A minibinder against a Pseudomonas Rap1a/Tai family immunity protein

An aspartate stands out in the binding site of this Pseudomonas Rap1a/Tai family immunity protein, a negative charge on a helix face made largely of glycines and nonpolar side chains. Against it sits an 89-residue minibinder of three helices. All structures and changes in binding described here are computed predictions, and none has been checked by experiment.

Target sequence: MKLTSVLFAAALVLMSNTALGNGNELIGQCQAAVKALDGSQANASAFGAGFCMGKVTGVMDMISIFSGRFEKDYRVCMPTPGIQYGQGVRIVAKFLADNPTSLHLQDTILIHMALRRAFPCE

Starting binder: DKLKKEKKKIKKIADEQIKTLKKALKAGNSPGAVAPAKAALKVLEILKEILDDDDDDDDEELLILIAFVIVAIKFSLGGFIGFYLIQNN

The two are predicted to dock like this:
Amino acid sequence: MKLTSVLFAAALVLMSNTALGNGNELIGQCQAAVKALDGSQANASAFGAGFCMGKVTGVMDMISIFSGRFEKDYRVCMPTPGIQYGQGVRIVAKFLADNPTSLHLQDTILIHMALRRAFPCE
Amino acid sequence: DKLKKEKKKIKKIADEQIKTLKKALKAGNSPGAVAPAKAALKVLEILKEILDDDDDDDDEELLILIAFVIVAIKFSLGGFIGFYLIQNN
């Protein structure tokens, strides 16, 4: 009936099926993703690599679409003309490895923190 | 204005995600995920039709909701489509 009600219901269903993970899971997933980007076949977790890639690219999309809507302290200033998704995955993987004290935080928050630290706004 | 720029970015991302999902379904690598992937494709195609109707309905709430759904699909189906996301850049 109402288009907005249908979209809202679809969003709720999809979000309820989205796994809320933390950095302890994400770090292994993103390490697998980096190995895949390097052409290495050493890591068996192709599914985990895909999850890291999906979450990192999804957060990058939100940053790209809504860059002007973030408050100053949360804004990410991507270089022009932007970065490749694979570069974003490498940035996130390094951040997780370098910041073990933060791994208890939610995975999407850590992805945003990594990108903001890599590309701060003056 | 900002809303038109955001709509253009959402349209581009939706197009890329439709192509990615079709490529993953054509490859046939994960039979257990075919049904959810086809459902996601159908949702994305509906959203793309809404986005392509650019006559005058730049409803901010609707555009934000569409972006949220697109990203939720990436989060849910990442295990499947992750390699294809990277190939498409």

The aspartate is target D61, and it forms a salt bridge with K74 on the binder's third helix, which supplies most of the interface. The binder's first helix lies over target I65, F66 and R69, while the second meets the target's N-terminal helix. Each variant is made from the best design so far, the baseline, and compared with it. Mutations are always in the binder.

The first variant combines K9Q and G82F. K9, on the first helix, hydrogen-bonds to the backbone of target S64 and rests on I65, while G82, on the third, grazes target G50 and M53. The pair ranks lower and is dropped. Q9 still bonds to S64 and F82 covers target G50, M53 and G54, but contacts with target L3, L7 and A11 are lost. The new ring may tilt the binder away from that helix, though either mutation could be responsible.

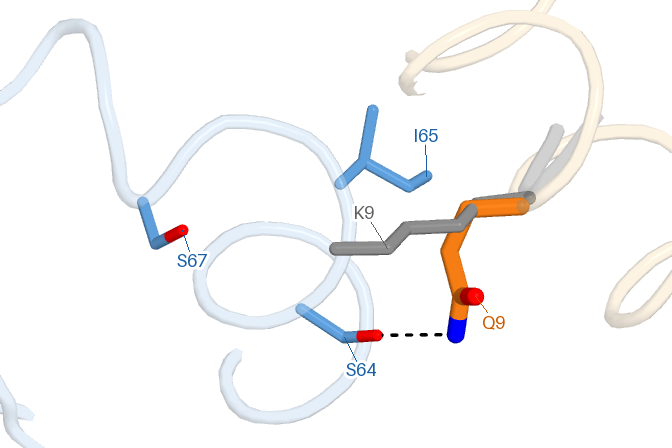
K9Q beside target S64, I65 and S67, with the old side chain gray, the new one orange and target residues blue. Only one of the repeated predictions is pictured each time, with dashes for its possible hydrogen bonds; only those that persist from model to model count as bonds in the text.

F80Y and I86V both lie late in the third helix, where F80 brushes target F47 and I86 sits against target L37, M53 and Y85. Together they are predicted to be helpful, and both enter the baseline. Y80 remains at the edge of F47, and V86 keeps L37 and M53 with less contact to Y85. The contacts offer no clear reason for the gain.

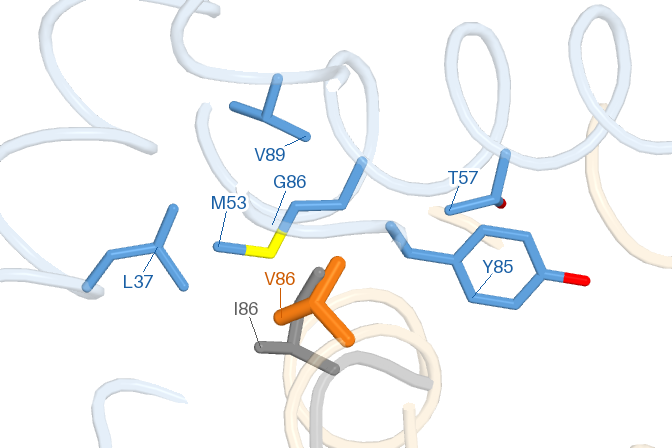
I86V among target L37, M53, Y85 and V89.

Next come I13Y, at a first-helix residue lying on target D61 and I65, and A72V, at a third-helix residue against target L14 and M15. This variant ranks far lower, and it cannot be placed on the target with confidence. Both side chains grow, so crowding at either site is plausible.

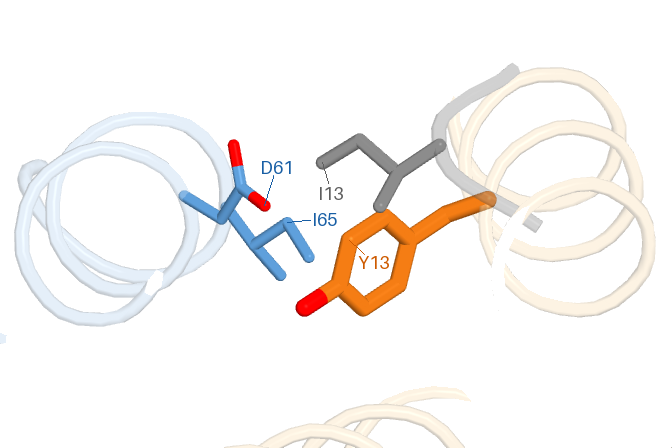
I13Y with target D61 and I65.

E6I replaces a first-helix glutamate that touches target I65 and F66 and pairs with R69, while A72M lengthens the alanine facing target L14 and M15. The combination is predicted to be harmful. I6 only skims its neighbours, M72 retains just L14, and binder E60 stops packing against R69. Losing the salt bridge is a likely cost, and bulk at 72 may add to it.

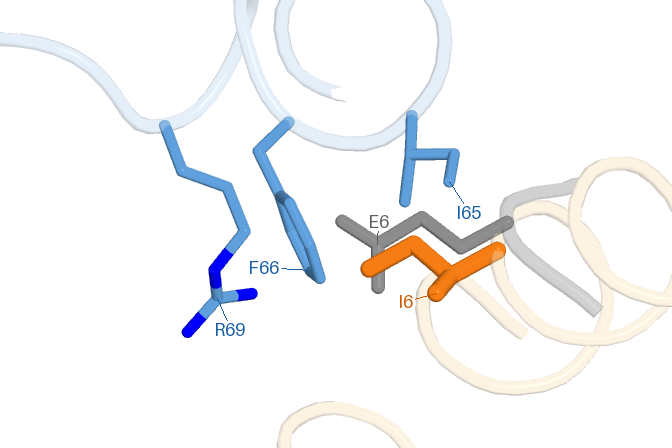
E6I near target I65, F66 and R69.

I13R and K74N alter two neighbours of target D61. I13 touches it and I65, and K74, besides its salt bridge, leans on target T57 and hydrogen-bonds to Y85. The result ranks far lower. R13 forms its own salt bridge to D61 but leaves I65, N74 hydrogen-bonds to T57 and D61 but loses Y85, and binder V86 comes off target L37. A charge supplied from elsewhere apparently cannot replace the original arrangement.

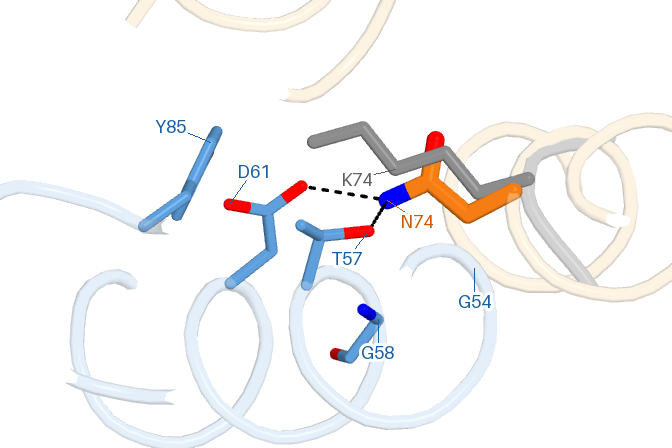
K74N with target T57, G58, D61 and Y85.

I64L reshapes a third-helix side chain resting on target F66, and N89L changes the terminal residue, which lies against target Y85 and shares a backbone hydrogen bond with it. This variant ranks below the baseline. L64 still meets F66, whereas L89 has no lasting contact, so release of the tail is the more visible suspect.

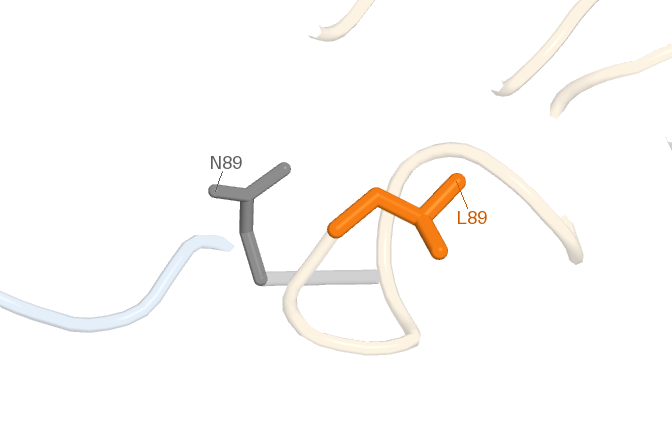
N89L, with the old binder laid onto the new pose.

S30E falls in a loop with no stable target contact, and F83W enlarges a third-helix ring lying on target A36 and M53. The mutations are predicted to be harmless but bring no gain, and neither is kept. E30 stays free and W83 also reaches target L37, suggesting that extra aromatic surface here is worth little.

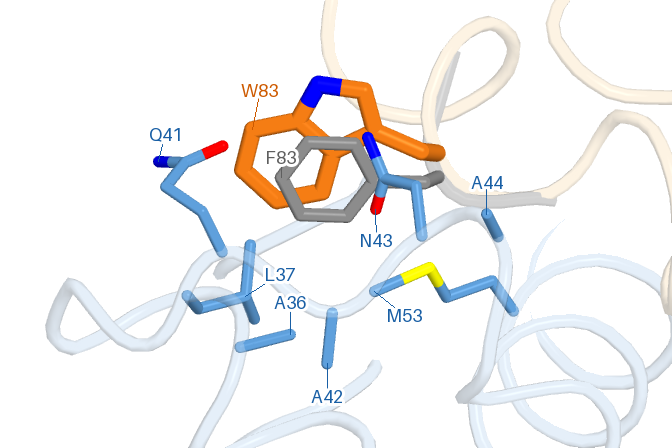
F83W beside target A36, L37 and M53.

K74E reverses the charge on the lysine engaging target T57, D61 and Y85, while F83M removes the ring from target A36 and M53. The prediction is that this is harmful. E74 lies on T57 and G58 with its carboxylate near D61, M83 merely brushes target A46 and F47, and the binder's C-terminal end loses its L37 contact and backbone bond to Y85. Repulsion between the two acids probably contributes.

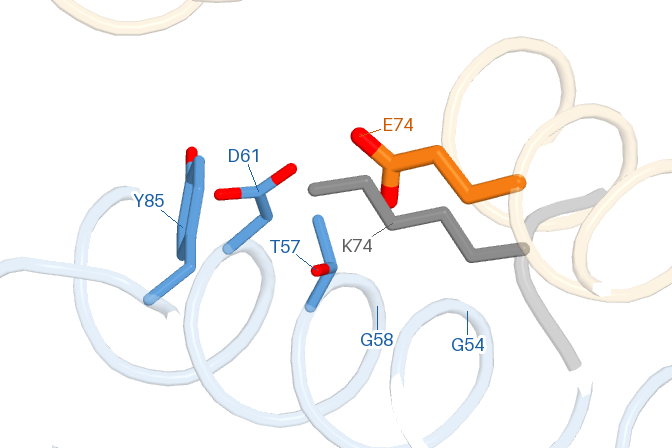
K74E with target T57, G58, D61 and Y85.

A27D changes a first-helix residue with no steady partner on the target, and F83P replaces that same ring on A36 and M53. The variant ranks higher and becomes the baseline. D27 makes no lasting contact, and P83 keeps only M53. Proline may suit the local backbone or let the helix end settle, but the contacts do not explain the gain, and D27 may share in it.

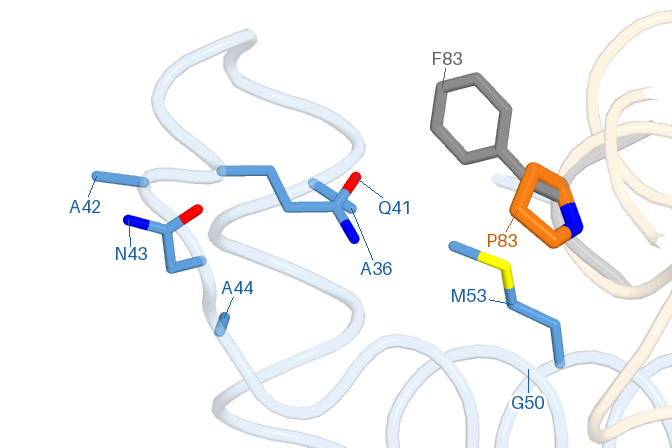
F83P near target A36, G50 and M53.

K2E reverses an unengaged charge at the start of the first helix, and F68L trims a third-helix ring touching target M62. The ranking is essentially unchanged, so the baseline stays. E2 grazes target G68 and L68 still meets M62, which seems content with either nonpolar partner.

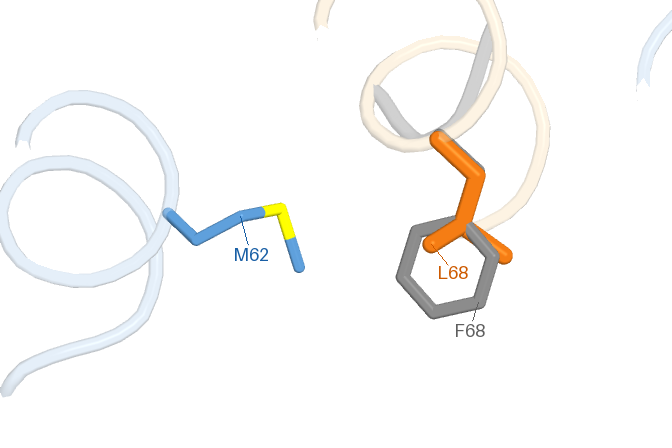
F68L against target M62.

On the third helix, S76G removes a side chain that skims target L14 and T18, and P83R replaces the proline on target M53. This pair is predicted to be harmless, though it is not carried forward. G76 just reaches target N17, and R83 makes only glancing contact with M53. Neither proline itself nor close packing at 83 appears essential.

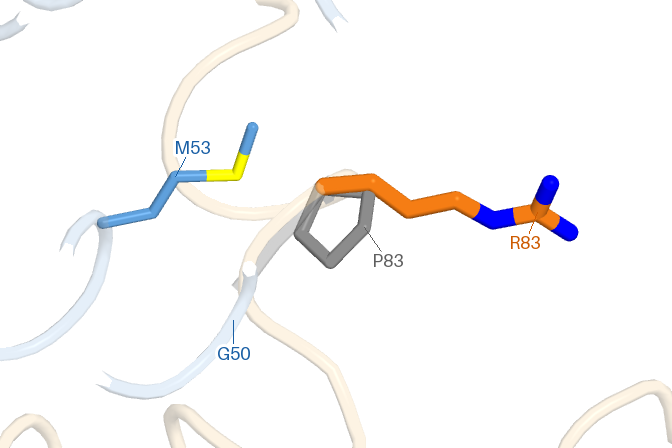
P83R with target G50 and M53.

L77F and P83Y put rings at two third-helix positions, where L77 has no regular target contact and P83 rests on M53. They are predicted to be very harmful. F77 stays off the target and Y83 keeps M53. Binder V86 loses target Y85, which it touches in this baseline, while binder E6 and F75 gain packing on target R69 and G54. Added bulk may shift the helix, but which ring matters is unclear.

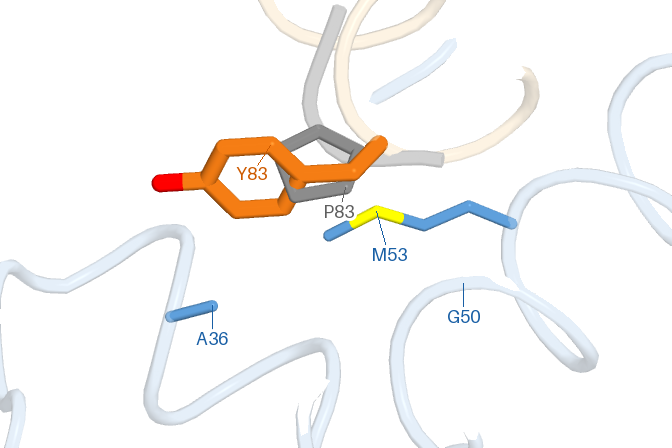
P83Y beside target A36, G50 and M53.

A72G takes away the methyl touching target L14 and M15, and G79I adds a side chain where the third helix passes lightly over target A46, F47, G50 and F51. The variant ranks level with the baseline, which is retained. I79 settles on F47 and F51, but G72 only brushes target V13, binder Y80 loses F47, and binder N89 leaves target Y85. Gains and losses may cancel.

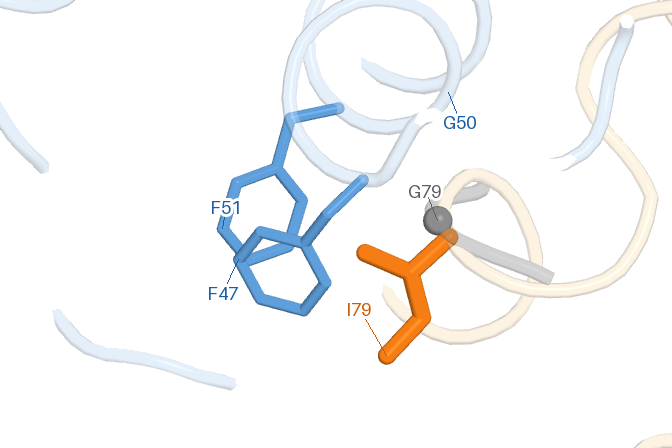
G79I among target F47, G50 and F51.

E60T and K74I each remove a third-helix salt bridge, E60's to target R69 and K74's to target D61, along with the lysine's hydrogen bond to Y85. The design ranks far lower, with no reliable bound arrangement. These charge pairs probably help position the helix, although their separate shares are unknown.

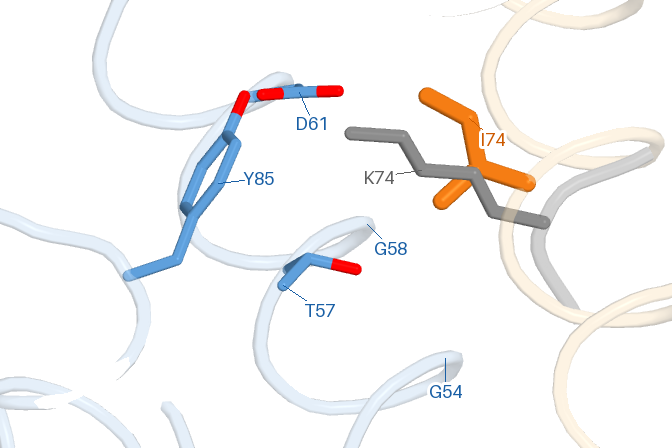
K74I, laid onto the earlier design's pose, with target T57, D61 and Y85.

L47A shortens a second-helix leucine on target L7, and Y80R replaces the tyrosine now lying against target F47. This combination is predicted to be helpful, and both mutations join the baseline. Each new residue only grazes its old partner, but binder V43, I66 and I73 gain contacts with target A10, L7 and L14 respectively, as some contacts with M15, L37 and Y85 lapse. The smaller residue at 47 may let the target's N-terminal helix nestle closer, though R80 could also contribute.

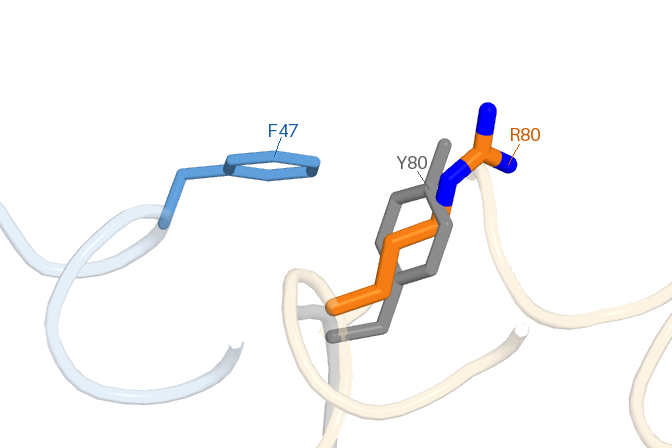
Y80R beside target F47.

F75A removes a third-helix ring lodged among target T18, K55, G58 and T108, and L85I alters a residue that skims target G54, T57 and Y85. The variant falls far lower in rank. A75 scarcely reaches the target, I85 lies on T57 and Y85, and binder V86 loses Y85. The space vacated by the ring is the likely cause.

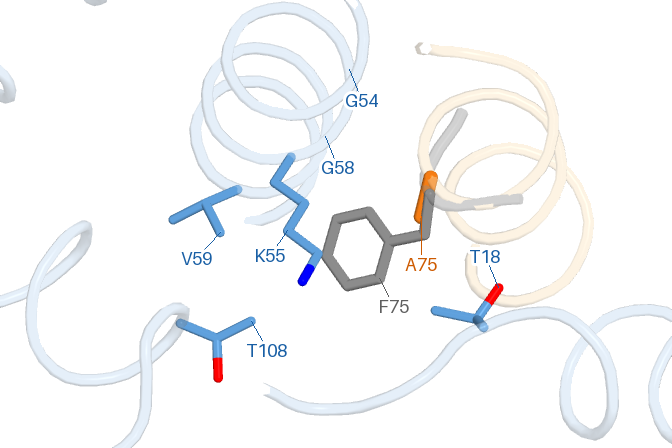
F75A among target T18, K55, G58 and T108.

K2E and L85I are then tried together, with K2 just reaching target G68 and L85 lightly touching G54, T57 and Y85. They are predicted to be harmless, and the baseline is unchanged. E2 stays near G68, and I85 again takes up T57 and Y85 as V86 loses Y85. Since that exchange is tolerated here, the preceding large loss points to F75A.

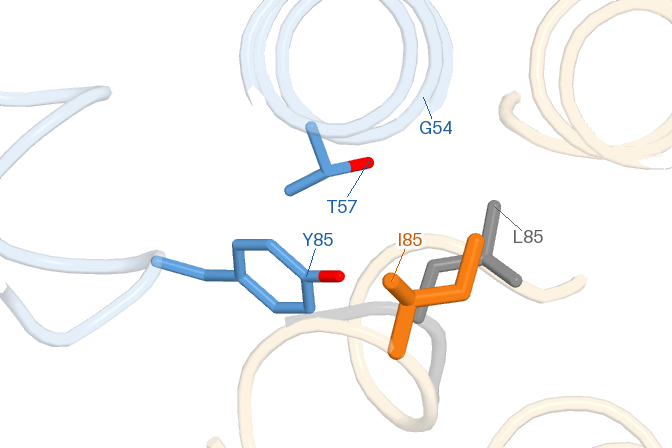
L85I with target G54, T57 and Y85.

A67G and V71S change the middle of the third helix, where A67 meets target F66 and V71 covers target G58 and M62. This variant ranks lower. G67 keeps only faint contacts, S71 stays in place and hydrogen-bonds to the G58 backbone, and binder V86 regains target L37. The new bond probably cannot repay the lost nonpolar surface, and glycine may also loosen the helix.

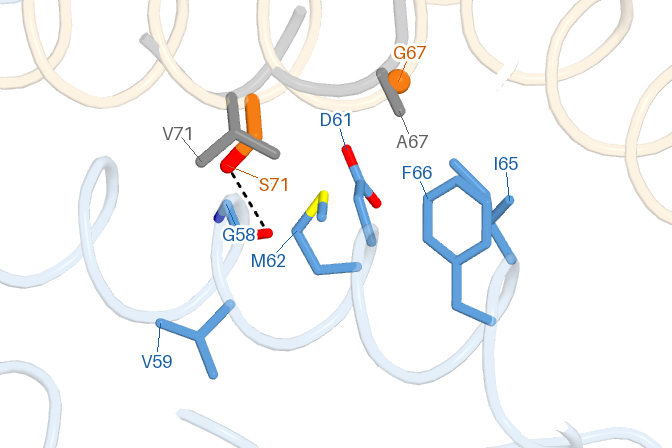
V71S and A67G with target G58, M62, I65 and F66.

The best design overall carries A27D, L47A, F80R, F83P and I86V. It ranks far higher than the start, and its interface is predicted with confidence.

Final binder: DKLKKEKKKIKKIADEQIKTLKKALKDGNSPGAVAPAKAALKVLEIAKEILDDDDDDDDEELLILIAFVIVAIKFSLGGRIGPYLVQNN

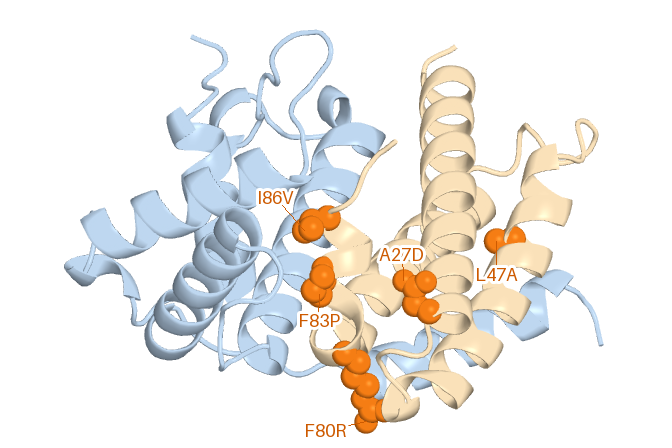
The whole final complex, with the target pale blue, the binder pale orange and side chains that differ from the start as orange spheres.

The predictions favor a binder whose third helix lays a large ring, F75, beside target K55 and G58, and a lysine, K74, within reach of both D61 and Y85. The ring has the cleanest evidence, and every variant lacking the lysine ranks lower, though always with a second mutation. Paired results also support keeping acids at binder 6 and 60 for target R69, isoleucine at 13, compact nonpolar residues at 67 and 71, and asparagine at 89.

Around that core, the favored design has alanine at binder 47, with V43, I66 and I73 against the target's N-terminal helix, and valine at 86. Leucine serves at 68, and neither 80 nor 83 needs a ring. The predictions argue against an acid facing target D61, against giving up the salt bridges or the ring at 75, and, more tentatively, against added bulk at binder 13, 72 and 82 or rings at both 77 and 83.